Side-chain replacements in a minibinder against a DUF5606 protein

The surface covered by this 93-residue minibinder spans helices, a short strand and several loops of a DUF5606 domain-containing protein from a Bacteroidales bacterium. It is rich in acidic side chains, with basic and nonpolar ones among them.

Target sequence: MTLKDIYTIAGYPGLFKYVAQGRNGIIVEGIEDKKRMNAFATMKVSSLGDISVFTQTGEIPLIDILKRIREKENANPGPESKDPKVLQVYFESVLPEYDKERVHLSDIKKIVSWYNILQKNNLLSVLDEEEKVDVPEEKEDGKGEENPAKEEKS

Starting binder sequence: GLITAKEARRLIKKQLKGQKGYEIKVVEATKRSLTFEIRFKKKSKELEKVLEKLAQKAVVFYSKDYVVYIYLYKRDGKWIAYLQAWKRRPRNQ

Here is the predicted structure of the unmutated complex.
Amino acid sequence: MTLKDIYTIAGYPGLFKYVAQGRNGIIVEGIEDKKRMNAFATMKVSSLGDISVFTQTGEIPLIDILKRIREKENANPGPESKDPKVLQVYFESVLPEYDKERVHLSDIKKIVSWYNILQKNNLLSVLDEEEKVDVPEEKEDGKGEENPAKEEKS
Amino acid sequence: GLITAKEARRLIKKQLKGQKGYEIKVVEATKRSLTFEIRFKKKSKELEKVLEKLAQKAVVFYSKDYVVYIYLYKRDGKWIAYLQAWKRRPRNQ
């Protein structure tokens, strides 16, 4: 299961996963409450794997923001504060480049809540969609005090 | 990789301007992220204080073609630098 398999539905709190095809949409299951419902074709259903957030220079995929939070929190729960100022300061520490004119407090609340839902339900592994790559170790040649950066293959 | 380990290491060294007696070793890499351990060659309270101050918030570098997010923190007694590199994209309005 990857982040692309996790959904949000406009007007419905929480996160959902795909279960099956239905007659007029899909059947989803709430990650927190385990209740199933029809997500009809008329509902606004969005994959978390397809969400991006505005930055000062463009956009960043939500998955990369969630990875920053996981790294910052060492995979522990993030803040559960309801105080707008606390959440805004927190989000600045995670995404310093976010576009403050386009990214609203409600968006910040959702992102932090989504991280906490995934963390609470042992689903943070859905963020590990990229293959790890090998990077050659860099060795110093022992030539004096110089530490010239050597080009590494990545 | 949008940024090489060599370039990422250089950016980390900019954060540690004026400090000596450390190594920056690669721990993990993906297409868009690099993770390093900052290892002390000798115990240094001054370097430790600098790293603790830097760990209070992340830093972003901008270039023509990419953006680099840098977060320094301590985990299990080791100093870690986590970096994400991102290609600059046109703004959508």

All structures and outcomes here come from computation, not from measurement. Each trial makes two replacements in the binder and is compared with the template, meaning the best design so far.

Trial 1. Binder Arg32 forms salt bridges with target Asp64 and Glu130, close to the like charge of target Lys67, while binder Arg89 grazes target Thr57, Gly58 and Glu59. Do the loop replacements R32K and R89K make the binder less effective?

Result: Yes, it is predicted to be far less effective, with no reliable bound arrangement. Both charges are retained, so arginine's reach or hydrogen bonding may matter at one or both sites.

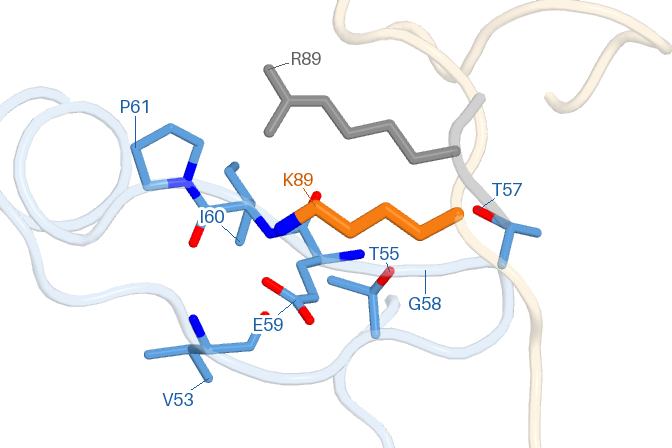
R89K on the template's pose near target Thr57, Gly58 and Glu59, with the old side chain gray, the new one orange and target residues blue. The close-ups each come from a single predicted structure, whose polar contacts are dashed; the description keeps to bonds found in a majority of the models.

Trial 2. Binder Ala5, in helix 1, brushes target Val135. Binder Arg75, on strand 4, forms a salt bridge with target Glu71 and hydrogen bonds to its backbone and to target Asn74. How do A5R and R75P affect complex formation?

Result: It is predicted to be strongly disfavored, and no dependable complex emerges. Proline cannot reproduce arginine's polar contacts and may distort the strand, though the added bulk at position 5 could also contribute.

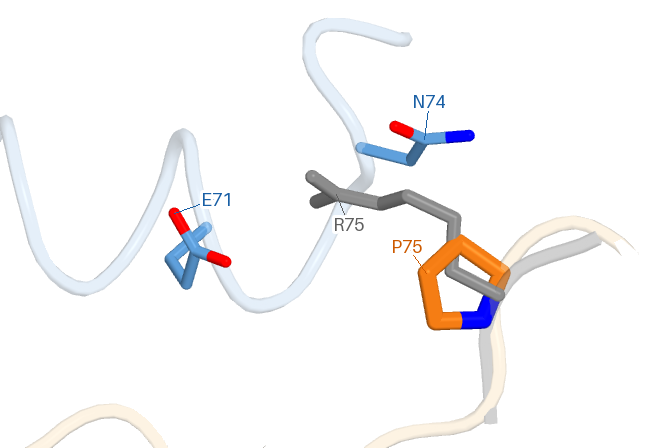
R75P on the template's pose, beside target Glu71 and Asn74.

Trial 3. Binder Lys31, in a loop, lightly touches target Glu130 and Glu131, and binder Val60, on strand 3, rests against target Pro96 and Glu97. Could K31E and V60I boost affinity?

Result: No, predicted binding drops sharply, and the binder's placement is uncertain. Glutamate may be repelled by the acidic target loop, or isoleucine may crowd a close fit.

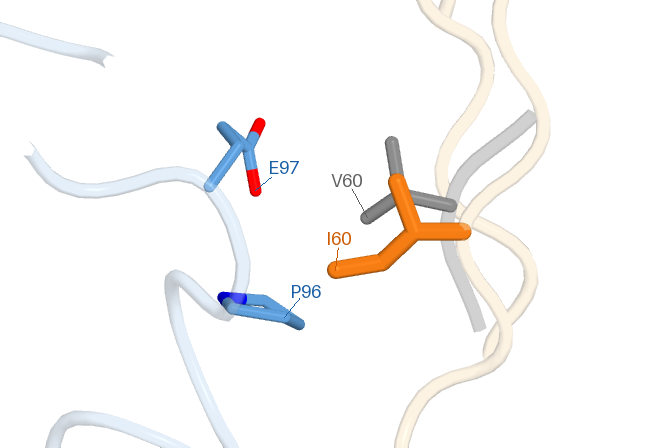
V60I on the template's pose, beside target Pro96 and Glu97.

Trial 4. Binder Arg9, in helix 1, makes a salt bridge with target Glu138, and binder Tyr82, on strand 5, lies against target Glu71. Is R9Y with Y82N an upgrade?

Result: No, it is a large predicted downgrade, without a trustworthy bound structure. Losing a charge pair, an aromatic surface or both is a plausible cause.

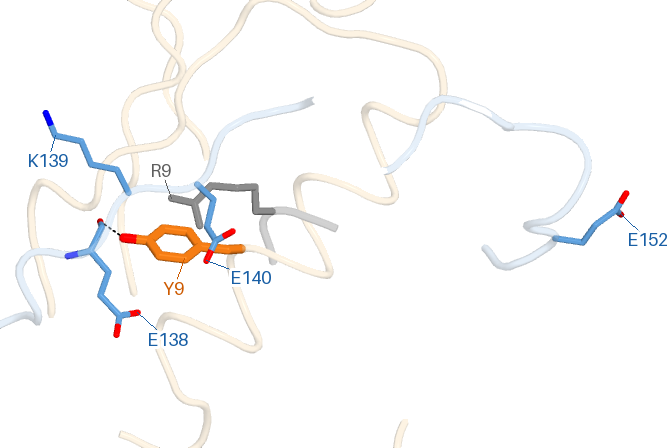
R9Y with target Glu138, Lys139 and Glu140.

Trial 5. Binder Tyr69, on strand 4, sits against target Arg68 and Pro96, while binder Arg89 skims target Thr57 to Glu59. Do Y69F and R89K render the binder less effective?

Result: Yes, far less effective in the prediction, which finds no convincing placement. Both replacements are conservative, and the original contacts do not explain so large a loss.

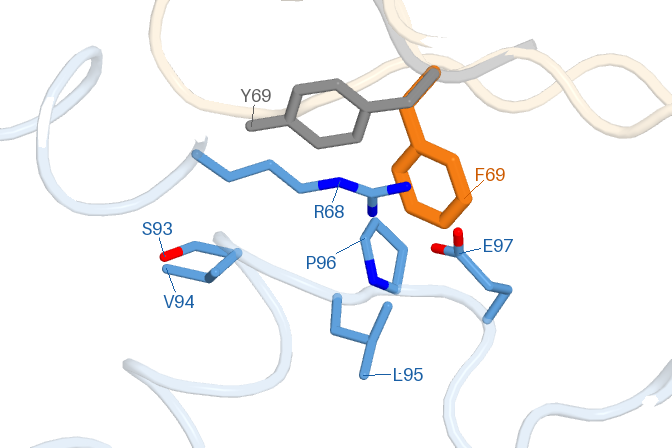
Y69F on the template's pose, near target Arg68 and Pro96.

Trial 6. Binder Lys6, in helix 1, has no consistent partner, and binder Arg89 only brushes target Thr57 to Glu59. What do K6L and R89L do to complex formation?

Result: It is predicted to be heavily disfavored, leaving the bound geometry unclear. Removing two positive charges may weaken attraction to this acidic target.

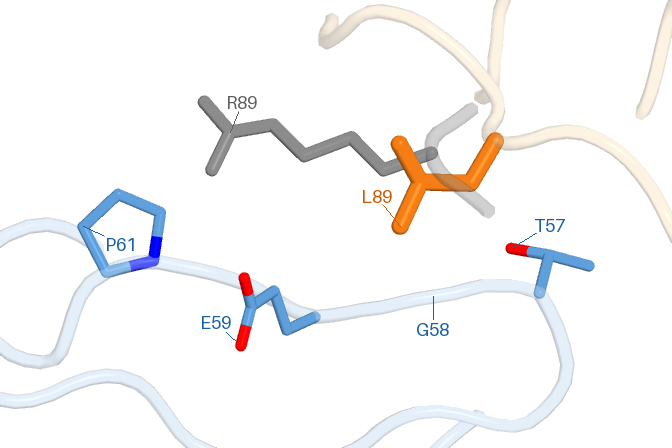
R89L with target Thr57, Gly58 and Glu59.

Trial 7. Binder Ala58, in a loop, just reaches target Ser93 and Pro96. Binder Tyr71, on strand 4, leans on target Glu71 and Lys72. Could A58P and Y71D strengthen binding?

Result: Yes, binding is predicted to improve, and both replacements enter the template. The binder shifts, its Pro58 settling against target Ser93 and Pro96 and its Asp71 forming a salt bridge with target Lys72. Fuller packing by a rigid ring and a complementary charge may both help, but their shares cannot be separated.

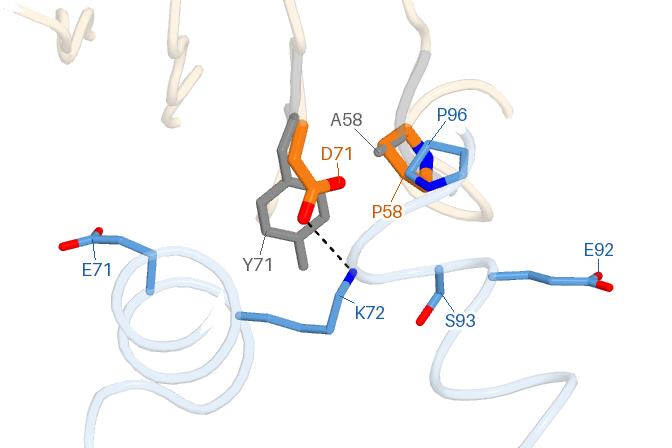
A58P and Y71D with target Glu71, Lys72, Ser93 and Pro96.

Trial 8. Binder Thr4, in a loop, makes no lasting contact, whereas binder Tyr69 covers target Arg68 and Pro96. Is T4L with Y69E an upgrade?

Result: No, a severe downgrade is predicted, with no well-defined complex. Glutamate could in principle pair with arginine, but it is probably a poor substitute for tyrosine against the target's proline.

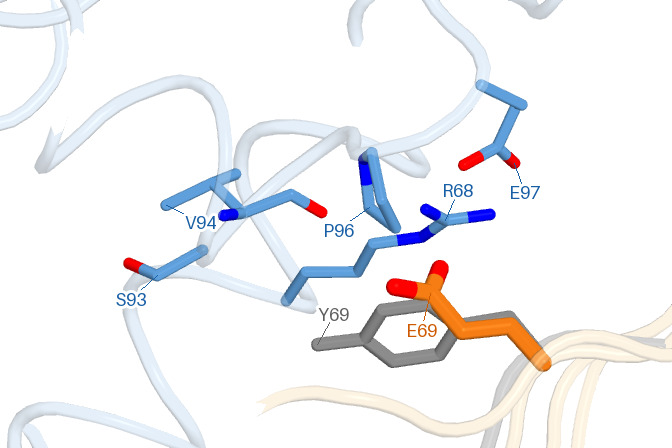
Y69E on the template's pose, near target Arg68, Pro96 and Glu97.

Trial 9. Binder Ala29, on strand 1, shares a backbone hydrogen bond with target Val133, and binder Tyr82 now contacts target Arg68 and Glu71. Do A29M and Y82R make the binder less effective?

Result: Yes, it is predicted to bind much less effectively. Binder Met29 keeps the backbone bond, but Arg82 packs only against target Glu71. The binder moves, so that its Asp71 loses the bridge to target Lys72 and its Gln84 stops packing against target Asp64. These wider losses may explain the decline.

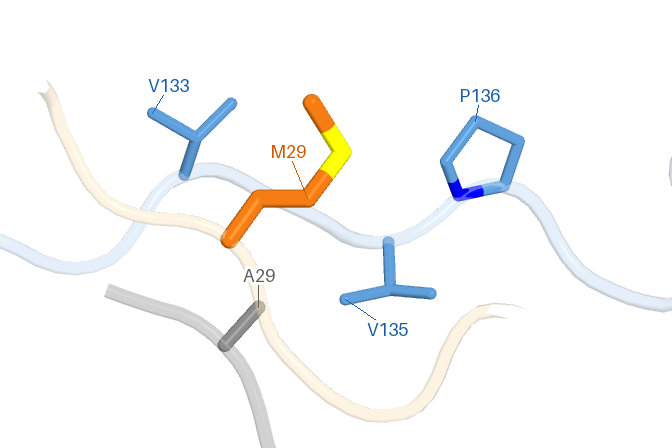
A29M with target Val133, Val135 and Pro136.

Trial 10. In a binder loop, Thr30 hydrogen bonds to target Glu130 and rests on it and target Lys132. The backbone of binder Lys31 also bonds to that glutamate. How does complex formation respond to T30I and K31M?

Result: It is predicted to be strongly disfavored, with no secure placement. Nonpolar side chains remove a hydroxyl and a positive charge that probably suit this charged loop.

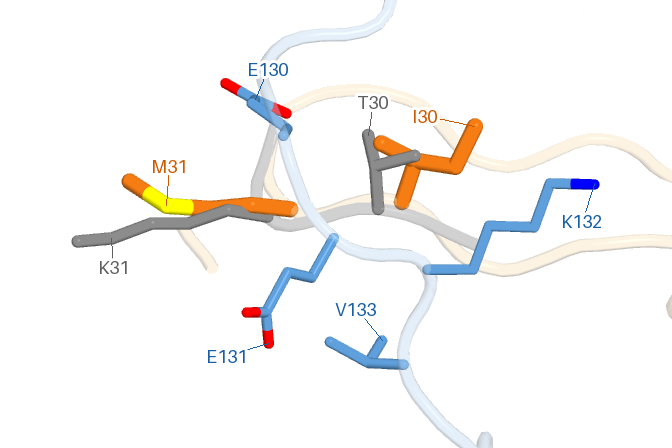
T30I and K31M on the template's pose, beside target Glu130 to Val133.

Trial 11. Binder Arg75 hydrogen bonds to target Asn74 and the backbone of target Glu71, and binder Arg89 now forms a salt bridge with target Glu59. Could R75Q and R89K raise affinity?

Result: No, binding is expected to fall steeply, and no credible arrangement appears. The shorter side chains may fail to reproduce the bonds made by arginine's broad tip.

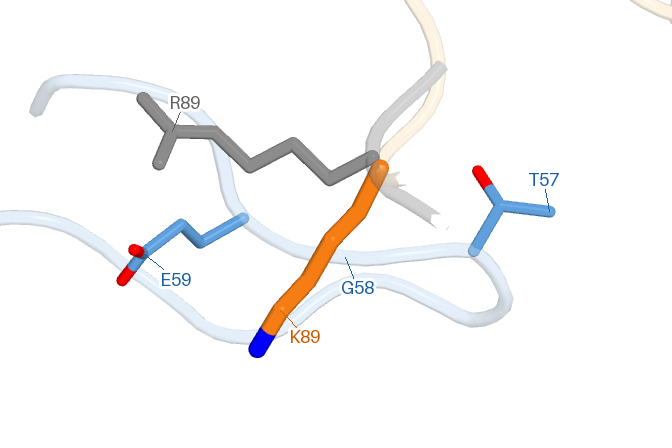
R89K on the template's pose, near target Thr57, Gly58 and Glu59.

Trial 12. Binder Arg75 bonds to target Glu71 and Asn74, while binder Tyr82 lies across target Arg68 and Glu71. Is R75K with Y82W an upgrade?

Result: No, it is a major predicted downgrade. Binder Lys75 scarcely reaches target Asn74, although Trp82 spreads over target Lys67, Arg68 and Glu71. The binder shifts, bringing its Ala5 and Leu34 into contact with target Pro136. However, it loses Pro58 packing against target Pro96, the Asp71 bridge to target Lys72, and Gln84 packing against target Asp64. The gains apparently cannot offset the losses.

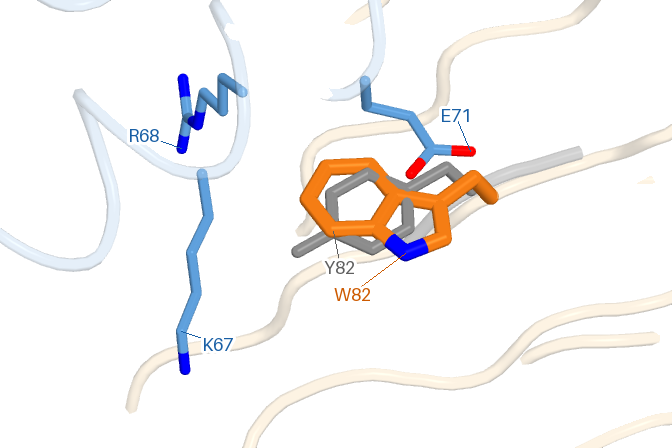
Y82W with target Lys67, Arg68 and Glu71.

Trial 13. Binder Arg9 pairs with target Glu138, and binder Arg75 hydrogen bonds to target Glu71 and Asn74. Do R9Y and R75Y leave the binder less effective?

Result: Yes, predicted binding is far poorer. In a shifted complex, binder Tyr9 has no stable partner, and binder Tyr75 touches target Asn74 without the former hydrogen bonds. Aromatic bulk seems not to compensate for the lost polar contacts.

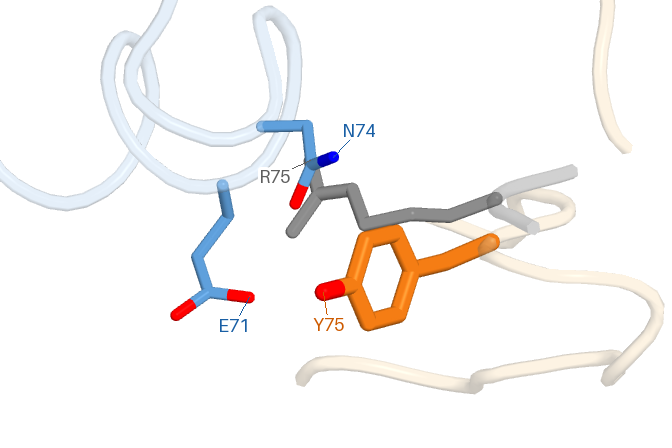
R75Y with target Glu71 and Asn74.

Trial 14. Binder Glu28, on strand 1, makes a salt bridge with target Lys132, while binder Arg75 engages target Glu71 and Asn74. What effect do E28Y and R75L have on complex formation?

Result: It is predicted to be greatly disfavored, and the binder cannot be placed reliably. Tyrosine lacks the charge for the bridge and leucine's side chain cannot hydrogen bond, so either may be responsible.

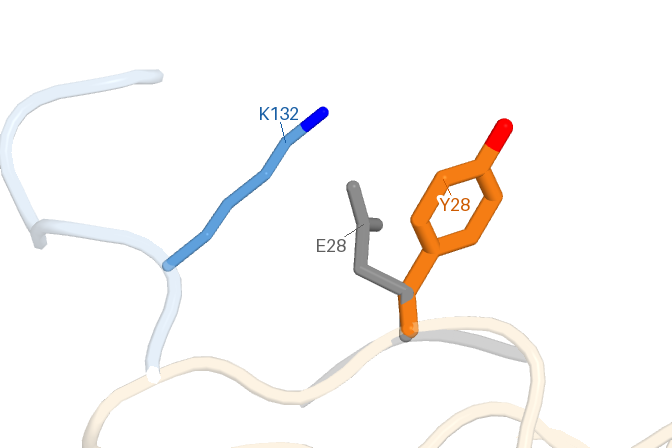
E28Y on the template's pose, beside target Lys132.

Trial 15. Binder Tyr73, on strand 4, lies against target Glu71 and hydrogen bonds to it. Binder Trp86, on strand 5, rests on target Ile60. Could Y73F and W86Y boost affinity?

Result: Yes, predicted binding improves, and both replacements join the template. Binder Phe73 keeps the packing but gives up the bond. Binder Tyr86 still meets target Ile60 and adds packing and a hydrogen bond with target Glu97. That new bond is a plausible source of the gain, though neither replacement is tested alone.

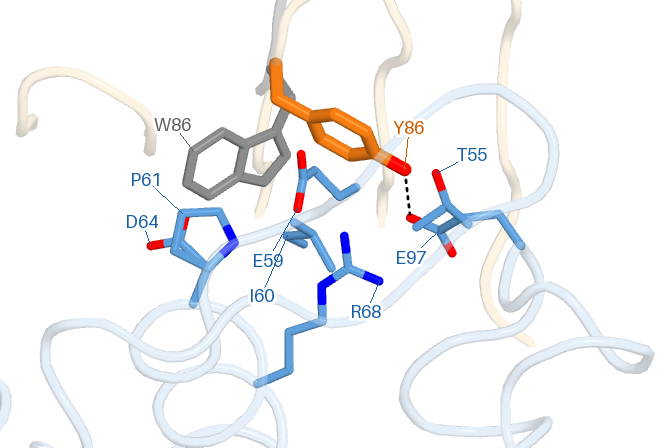
W86Y with target Ile60, Pro61 and Glu97.

Trial 16. Binder Lys31 now only grazes target Glu130 and Val133. Binder Gln84, on strand 5, hydrogen bonds to target Arg68 and the backbone of target Asp64, fitting against both. Is K31Y with Q84K an upgrade?

Result: No, the prediction is a steep downgrade with no clear bound structure. Lysine cannot accept a hydrogen bond as glutamine can, and target Arg68 may repel it. K31Y could add to the loss.

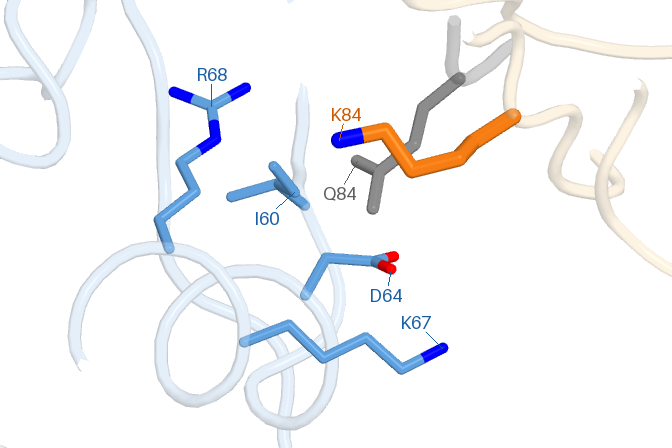
Q84K with target Asp64, Lys67 and Arg68.

Trial 17. Binder Lys20, in a loop, brushes target Glu146. Binder Tyr62, on strand 3, hydrogen bonds to target Gln56 and sits against target Thr57. Do K20L and Y62Q render the binder less effective?

Result: Yes, it is predicted to be less effective, though the drop is not drastic. Binder Leu20 gains packing against target Glu145, but binder Gln62 hardly reaches target Gln56 and Thr57. Losing the tyrosine's contacts probably outweighs the gain.

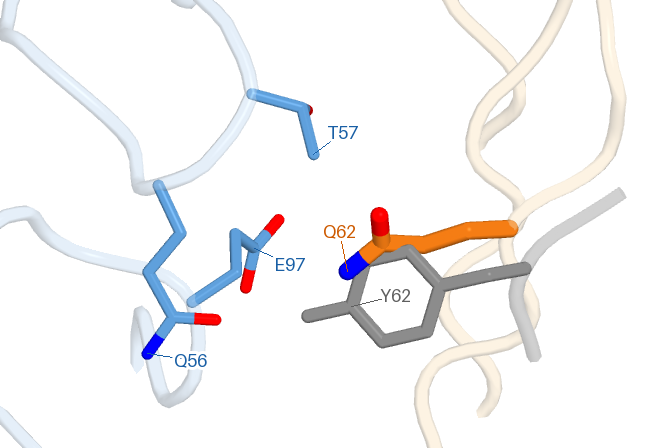
Y62Q with target Gln56, Thr57 and Glu97.

The best design overall is that of trial 15, which carries A58P, Y71D, Y73F and W86Y. It ranks far above the starting binder, and its interface is predicted with confidence.

Final binder sequence: GLITAKEARRLIKKQLKGQKGYEIKVVEATKRSLTFEIRFKKKSKELEKVLEKLAQKPVVFYSKDYVVYIDLFKRDGKWIAYLQAYKRRPRNQ

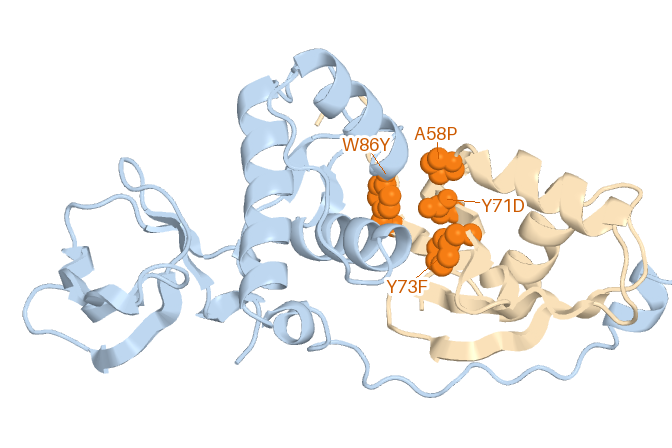
The whole final complex, with the target pale blue, the binder pale orange and side chains that differ from the start as orange spheres.

The predictions favor a binder whose strands combine aromatic packing with well-placed polar groups. Binder Tyr69, Phe73 and Tyr82 cover target Arg68, Glu71 and Pro96, with compact Pro58 and Val60 also meeting that proline. Among polar contacts, the favored binder side chains are an aspartate at 71 for target Lys72, a glutamine at 84 for target Asp64 and Arg68, and tyrosines at 62 and 86 for target Gln56 and Glu97 respectively. Arginine is favored at binder position 75, facing target Glu71 and Asn74, and at 32, facing target Asp64 and Glu130.

The predictions argue against replacing binder Arg75, Tyr69, Tyr82 or Arg89, even with similar residues, and against stripping positive charge from positions near the target's acidic loops. Because every replacement is tested with a partner, these preferences are inferences, best supported where several different pairs agree, as at binder position 75.